Student: An exposed phenylalanine, wedged between acidic residues near the start of the chain, stands out on this target, a DUF5063 domain-containing protein from Streptomyces. The binder is an 89-residue helical minibinder.

Target: MSDFEENARRSVIVHLHHAYLHLVAVCANLPVPISLPEDFEPRETVAVLERVAEISDDQPMPEDQQADLFTGAIMILAATDLVAAMNARFVEWRPMAAMATLEVALDALHDLMEWQAEND

Starting binder: KKKKKKKEKKKIKKKKIKKLIDLIDDILDDADDDDKDAVDDLKEVVEEFKKEDSKKNIFKIMMVLWKFDGIDQEVIQKASNLAFDIIML

A model of the two together, with the target as the first chain:
Amino acid sequence: MSDFEENARRSVIVHLHHAYLHLVAVCANLPVPISLPEDFEPRETVAVLERVAEISDDQPMPEDQQADLFTGAIMILAATDLVAAMNARFVEWRPMAAMATLEVALDALHDLMEWQAEND
Amino acid sequence: KKKKKKKEKKKIKKKKIKKLIDLIDDILDDADDDDKDAVDDLKEVVEEFKKEDSKKNIFKIMMVLWKFDGIDQEVIQKASNLAFDIIML
């Protein structure tokens, strides 16, 4: 494994975990709280992310905030798929795609967290 | 509230950018011949970033940072993480 691949993978995984922890915090503060495991386990995390995305429109909050929750969950899920793809077959641009995907997830979660703080 | 929050984010962003440039200068000073191509690439993308501080150019900085072989991985990751923090502002 090249240094580029190792450096890139480490960066993506650190930020994937960071984004997931943001989702955990957001979900704990939802109008109908959702308790997510804090430990990032790939197989368990996929099912959890799918569930959060599925029930995001059931939360008693405005459509924009429902969309933010959905986006956070689905984009973290997309990033987990990109990590799996990196592990199976490394392609030079895939880590950047994963980072860009995580940027979208975190942007949505930060907006939702701001709404939660204003409506606390 | 939005104006105050935007002004605070701009101040934090400028501070983080200064820190990133300082870290990059340290990396460029510490790099050896093994990283010559990465050094050349980093100088180039930093100049592009100074002309236009876009998310695209910061992502390019991250990608070039990952190319370094002879620099301590913790230093590379510190700079890369700071770049992503700036993207998120």

How do they meet?

Tutor: All the structures and outcomes here come from computation, and none has been measured. That phenylalanine is the target's Phe4, part of a helical site that also includes Asn7, Arg10, Ser11, Met96, Met99, Glu103 and Leu106. The binder faces it mainly with helices 3 and 4. Each round mutates the best design so far, which we call the template, and is compared with it.

Student: What does W66K do in the first round?

Tutor: It ranks far worse. The binder's Trp66, on helix 3, lies against the target's Phe4, Asn7, Ala8, Ser11, Pro95 and Met99, and its backbone hydrogen-bonds to Asn7. With lysine, no reliable binding pose emerges. A thin, charged chain probably cannot replace a broad ring in this largely nonpolar space.

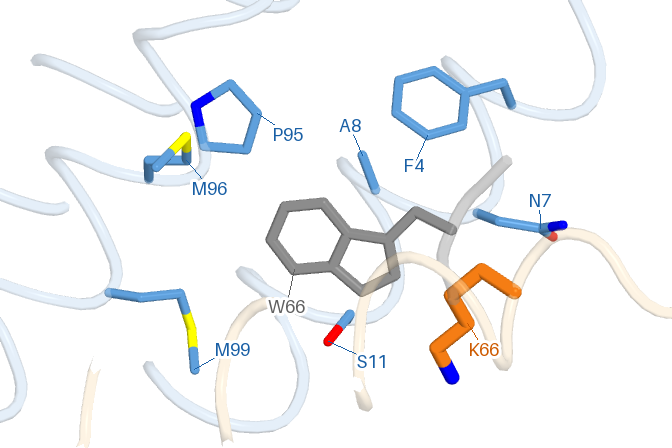
W66K beside the target's Phe4, Asn7, Pro95 and Met99, with the old side chain gray, the new one orange and target residues blue. In every panel, a dashed line is a polar contact in that particular model; the description keeps to bonds found in a majority of the models.

Student: And I58L+N81S?

Tutor: That pair is expected to help, and it becomes the template. Position 58, on helix 3, has no lasting target contact with either residue. On helix 4, Asn81 rests against the target's His15, whereas serine only grazes it. The contacts don't explain the gain, and we cannot say which mutation supplies it.

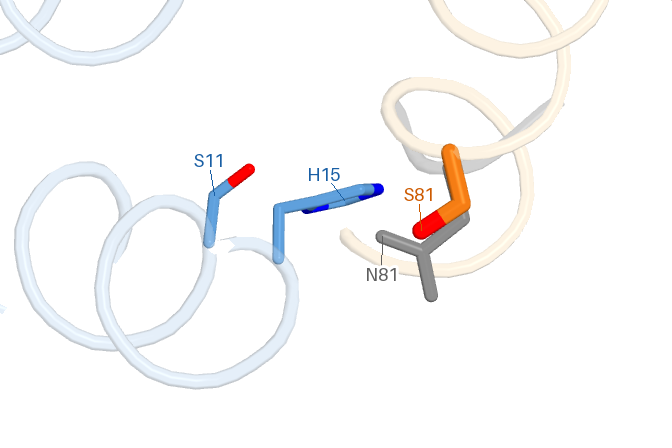
N81S with the target's Ser11 and His15.

Student: What about I21Y+W66K?

Tutor: This is a far poorer predicted binder. Ile21, on the binder's helix 1, has no stable contact with the target, while Trp66 sits at the heart of the interface. The variant finds no dependable pose. Since W66K does the same alone, losing the tryptophan is the likely cause, and the tyrosine offers no rescue.

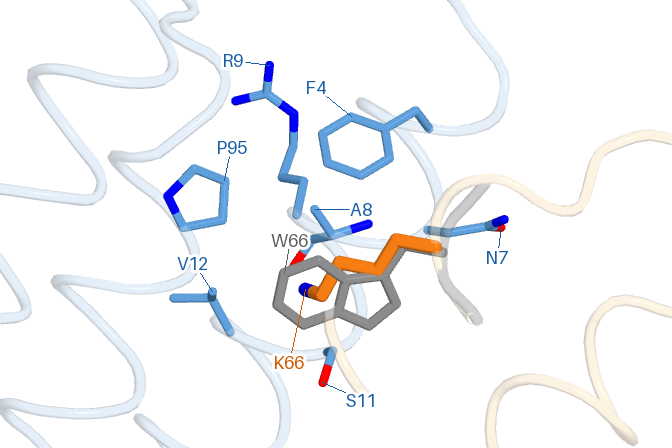
W66K laid onto the earlier design's pose, near the target's Phe4, Asn7, Ser11 and Pro95.

Student: How does K55D+Q73M fare?

Tutor: It ranks far worse. Lys55, on the binder's helix 3, forms a salt bridge with the target's Glu103; aspartate loses it and carries the same charge as the glutamate. On helix 4, Gln73 hydrogen-bonds to the target's Asn7 and touches Arg10, while methionine meets Ser11 instead. The charge reversal is a plausible culprit, but it is never tried alone.

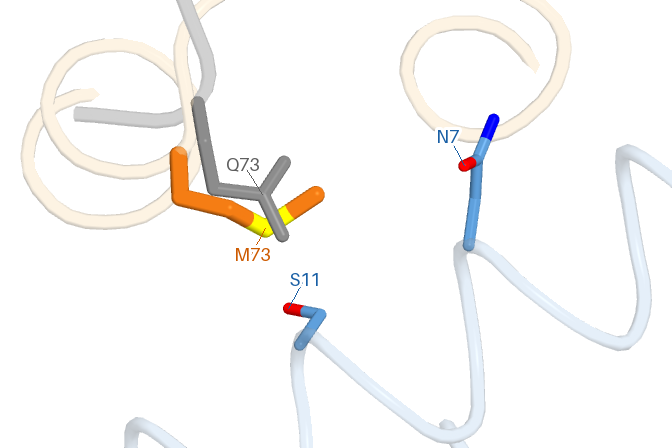
Q73M with the target's Asn7 and Ser11, the old binder laid onto the new pose.

Student: Then M63L+F84Y?

Tutor: The pair is expected to hurt. At 63, on helix 3, leucine keeps methionine's contact with the target's Phe4 and trades Trp93 for Met96. On helix 4, Phe84 lies against the target's His15, Met99, Glu103 and Leu106. Tyrosine adds hydrogen bonds to the backbone of Met99 and Glu103 but leaves Leu106. Those bonds may not repay the cost of burying a hydroxyl, though the leucine could also be responsible.

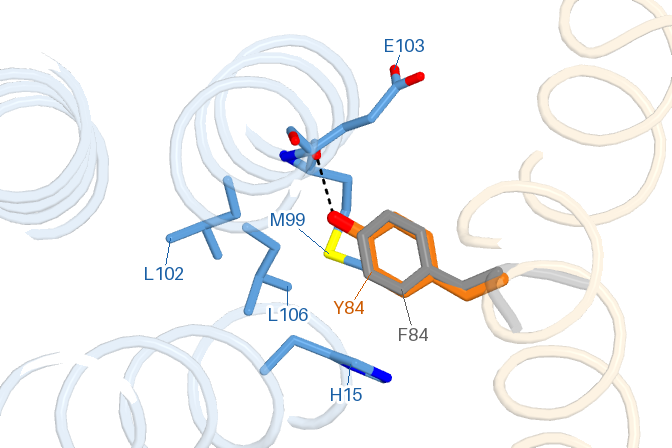
F84Y among the target's His15, Met99, Leu102, Glu103 and Leu106.

Student: What happens with F59L alone?

Tutor: It gives a poorer predicted binder. Phe59, on the binder's helix 3, spans the target's Met96, Met99, Ala100 and Glu103, while leucine reaches only Met96. Both are hydrophobic, so the size and flatness of the ring seem to matter.

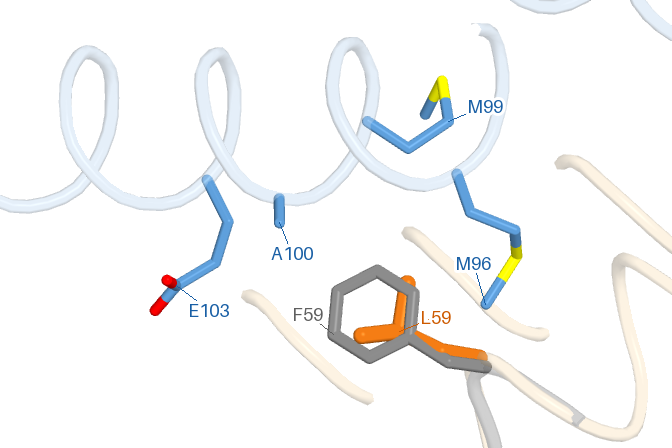
F59L facing the target's Met96, Met99, Ala100 and Glu103.

Student: And M62F+M88V?

Tutor: Together they are expected to hurt badly. At 62, on helix 3, both residues touch the target's Met99. Near the end of helix 4, Met88 meets the target's Glu103, Leu106 and Asp107; valine keeps Glu103 and finds His110 but loses the others. The binder's Met63 also comes away from Phe4. A bulky ring might shift helix 3, or valine might be too short, and this round cannot separate the two.

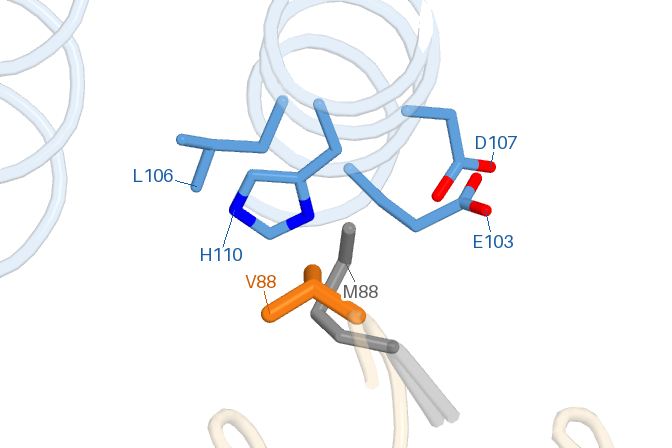
M88V with the target's Glu103, Leu106, Asp107 and His110.

Student: What about M62I+Q77Y?

Tutor: That variant ranks worse. Isoleucine at 62 touches the target's Met96 instead of Met99. On helix 4, Gln77 hydrogen-bonds to the backbone of the target's Asn7 and lies along Arg10 and Ser11; tyrosine touches Arg10 and Val14. Elsewhere, the binder's Gln73 loses Asn7 and Arg10, while its Trp66 gains a hydrogen bond to Ser11 and its Glu74 a salt bridge to Arg10. The new polar contacts apparently don't offset the losses, whichever mutation is to blame.

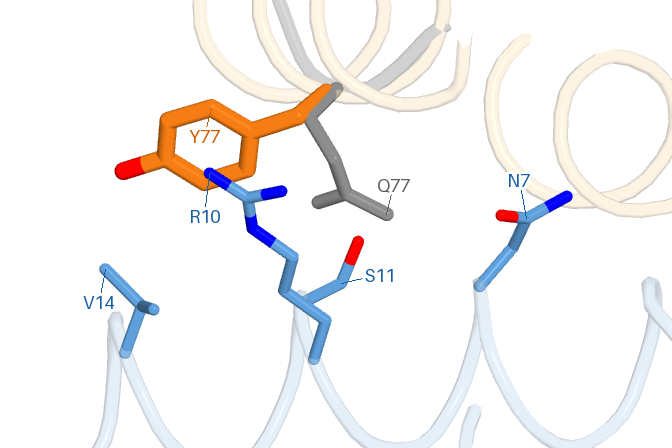
Q77Y near the target's Asn7, Arg10, Ser11 and Val14.

Student: What does F59Y do?

Tutor: It makes a better predicted binder and is carried forward as the template. The ring still covers the target's Met96, Met99 and Ala100, and the new hydroxyl hydrogen-bonds to Glu103. The binder's Lys55 also settles against that glutamate. Tyrosine seems to suit this boundary, offering its ring to the nonpolar patch and its polar tip to the charged edge.

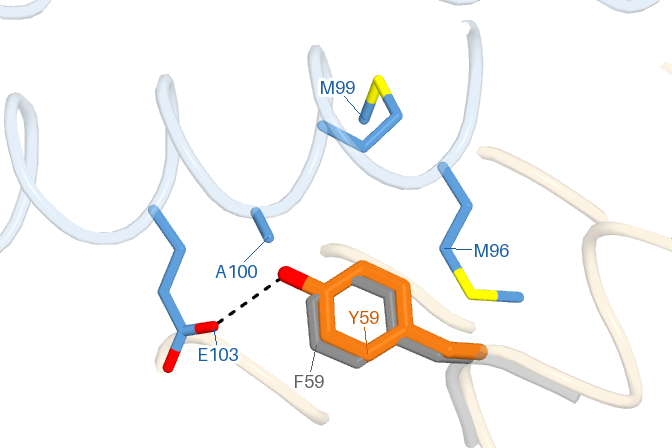
F59Y with the target's Met96, Met99, Ala100 and Glu103.

Student: And F68H?

Tutor: The ranking hardly moves, so the template stays. Phe68, in the binder's loop between helices 3 and 4, hydrogen-bonds through its backbone to the target's Asn7, which histidine only brushes. The binder's Met63 loses Phe4, but its Trp66 gains Met96 and its Lys67 forms a salt bridge with the target's Glu92. These shifts may cancel out.

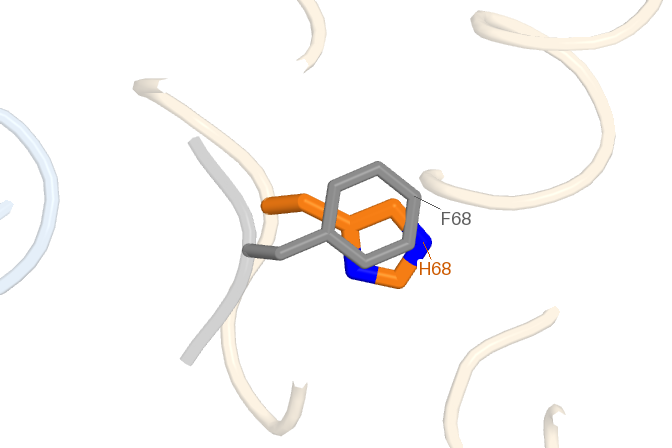
F68H, with no target residue close enough to be drawn.

Student: How about Q77L+M88L?

Tutor: This pair ranks better and becomes the template. Leu77 gives up glutamine's hydrogen bond to the target's Asn7, keeps Arg10 and Ser11, and adds Val14. Leu88 holds Glu103 and Leu106 but leaves Asp107. The binder's Ile76 now touches Asn7, while its Gln73 stops bonding to it. Leucine favors helices and matches nonpolar neighbors, which may explain the gain, though neither mutation is isolated. Tyr77 also reaches Val14, in a poorer design, so that contact alone guarantees nothing.

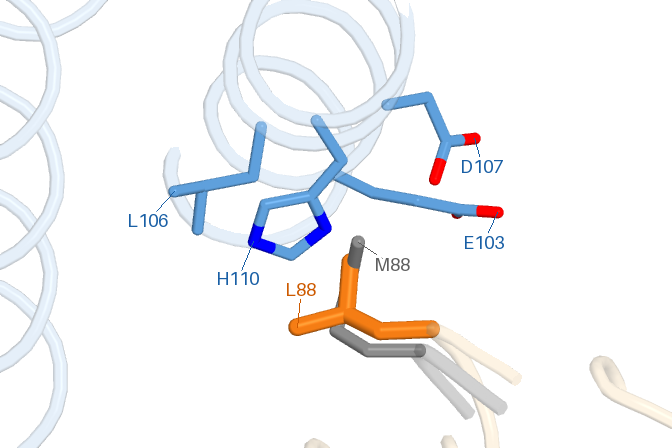
M88L beside the target's Glu103, Leu106, Asp107 and His110.

Student: What comes of Y59T+M63W?

Tutor: A poorer predicted binder. Threonine at 59 retains only the target's Met96, losing Met99, Ala100 and the hydrogen bond to Glu103. Tryptophan at 63 keeps Phe4 and Met96 and adds Glu92. The binder's Met62 also gains Met96, and its Lys9 pairs with the target's Glu114. The resemblance to F59L suggests that the missing ring is the problem, although the tryptophan may contribute.

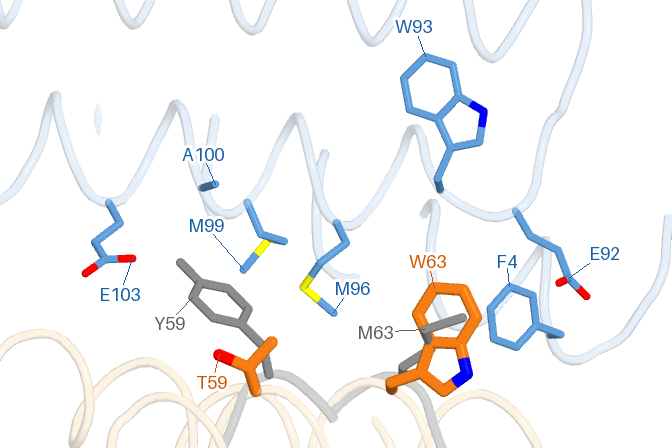
M63W and Y59T with the target's Phe4, Glu92, Met96, Met99, Ala100 and Glu103.

Student: And Q73E+I76V?

Tutor: It ranks about level with the template and is not kept. Position 73 exchanges a hydrogen bond to the target's Glu6 for a salt bridge with Arg10. At 76, also on helix 4, valine touches Asn7 as isoleucine does. A salt bridge at the rim competes with water, which may be why the trade brings nothing.

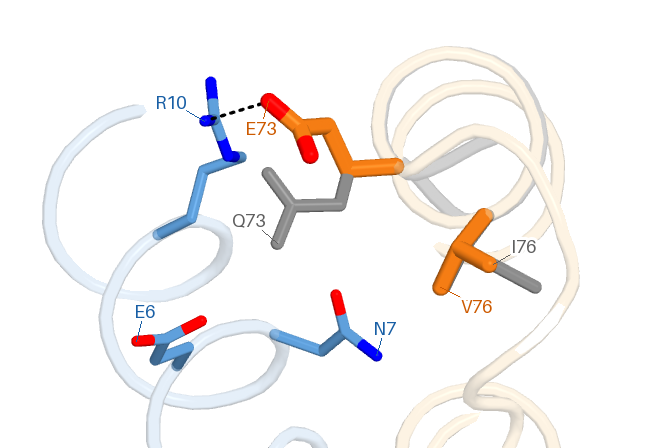
Q73E and I76V near the target's Glu6, Asn7 and Arg10.

Student: What about Q73P?

Tutor: It is expected neither to help nor to hurt. Proline drops the hydrogen bond to the target's Glu6 and only skims Asn7 and Arg10, so that bond appears dispensable. Proline often disrupts helices, but is more easily tolerated near their start, as here.

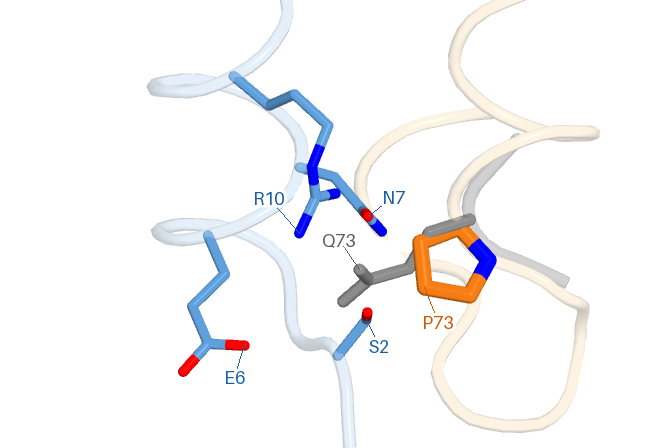
Q73P with the target's Glu6, Asn7 and Arg10.

Student: And K78E?

Tutor: The predicted binding is essentially unchanged. Neither residue at this helix 4 position stays in contact with the target, which probably explains why reversing the charge matters so little.

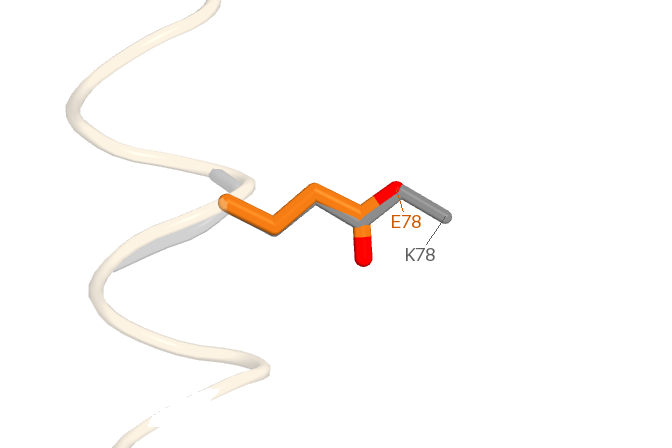
K78E, with no target residue near enough to be drawn.

Student: How does Q73P+E74D do?

Tutor: It ranks much like the template. Proline again gives up the target's Glu6. The binder's Glu74 pairs with the target's Arg10 in the starting design, but has no persistent contact in this template, and neither does aspartate. Shortening it seems to cost nothing.

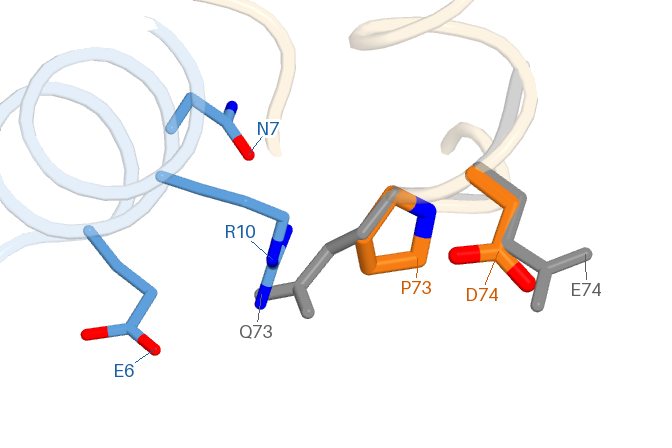
Q73P and E74D near the target's Glu6, Asn7 and Arg10.

Student: And Q73P+K78E together?

Tutor: No real change is predicted, as with each alone. Pro73 only grazes the target and Glu78 stays clear of it. The binder's Trp66 and Ser80 gain hydrogen bonds to the target's Ser11, without any evident benefit. None of these level variants replaces the template.

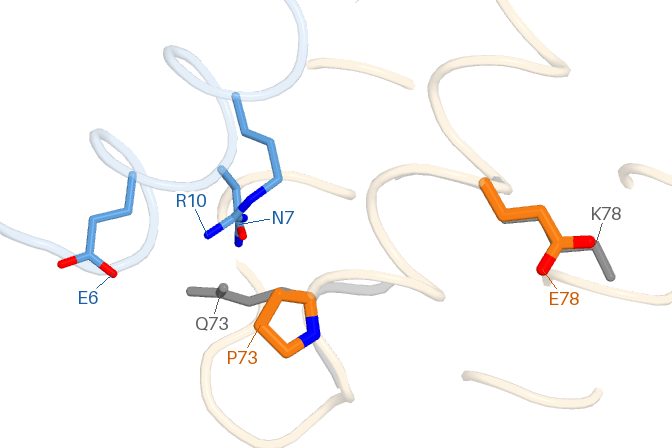
Q73P and K78E with the target's Glu6, Asn7 and Arg10.

Student: What does Y59E+F84Y do?

Tutor: It is expected to hurt severely, and no convincing pose is found. In the template, Tyr59 covers the target's methionine patch and bonds to Glu103, while Phe84 meets His15, Met99, Leu102, Glu103 and Leu106. Glutamate at 59 removes the ring and would bring a negative charge near Glu103, a likely liability. F84Y also appears in an earlier losing pair, so both may contribute.

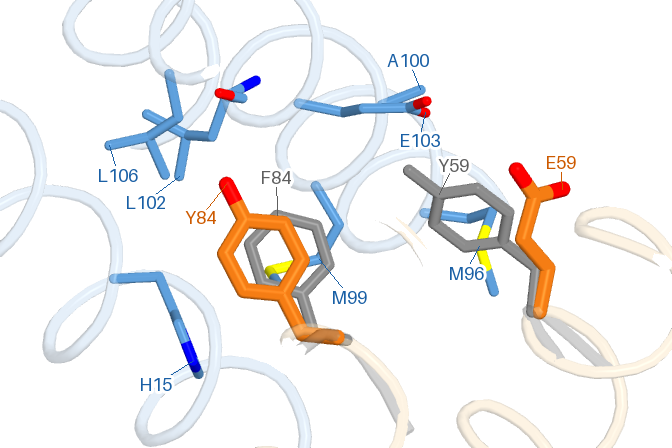
F84Y and Y59E laid onto the earlier design's pose, near the target's His15, Met96, Met99, Glu103 and Leu106.

Student: And I87H?

Tutor: It ranks far worse. Ile87, on the binder's helix 4, rests against the target's Glu103. Histidine keeps that contact and adds a hydrogen bond, and the binder's Tyr59 gains one to the backbone of Ala100, but Lys55 no longer nestles against Glu103. Histidine may crowd the lysine or fit poorly between the helices, though the contacts don't fully explain so large a drop.

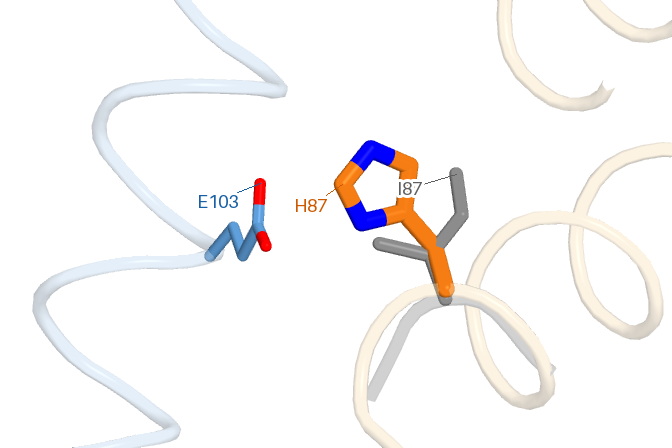
I87H beside the target's Glu103.

Student: Which design comes out best overall?

Tutor: The template carrying I58L+F59Y+Q77L+N81S+M88L. It is a far better predicted binder than the start, and its modelled interface is confident.

Final binder: KKKKKKKEKKKIKKKKIKKLIDLIDDILDDADDDDKDAVDDLKEVVEEFKKEDSKKNLYKIMMVLWKFDGIDQEVILKASSLAFDIILL

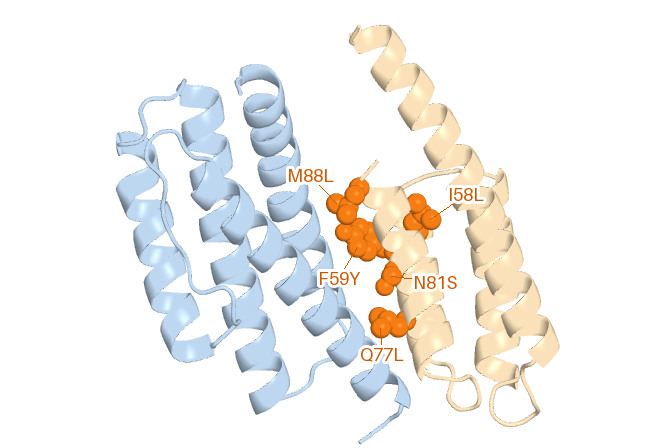
The whole final complex, with the target pale blue, the binder pale orange and the side chains that differ from the start as orange spheres.

Student: So what does this target want from a binder?

Tutor: The predictions favor a nonpolar, aromatic center with well-placed polar partners at its edge. The binder's Trp66 fills the space between the target's Phe4, Asn7, Pro95 and Met99. Position 59 needs a ring over Met96, Met99 and Ala100, preferably tyrosine, which also bonds to Glu103. Around that glutamate, the best design keeps a positive Lys55 and a nonpolar Ile87. Single mutations support the choices at 59, 66 and 87; Lys55, Met62, Met63, Phe84 and the leucines at 77 and 88 are favored only through paired changes. Those leucines cover the target's Val14 and Leu106, and Phe84 lies between them.

The predictions argue against lysine at 66, smaller side chains at 59, histidine at 87 and, less certainly, acidic residues near the target's Glu103 or tyrosine at 84. Binder positions 68, 73, 74, 76 and 78 tolerate some substitution but show no gain. An added hydrogen bond is expected to help most when the surrounding packing survives.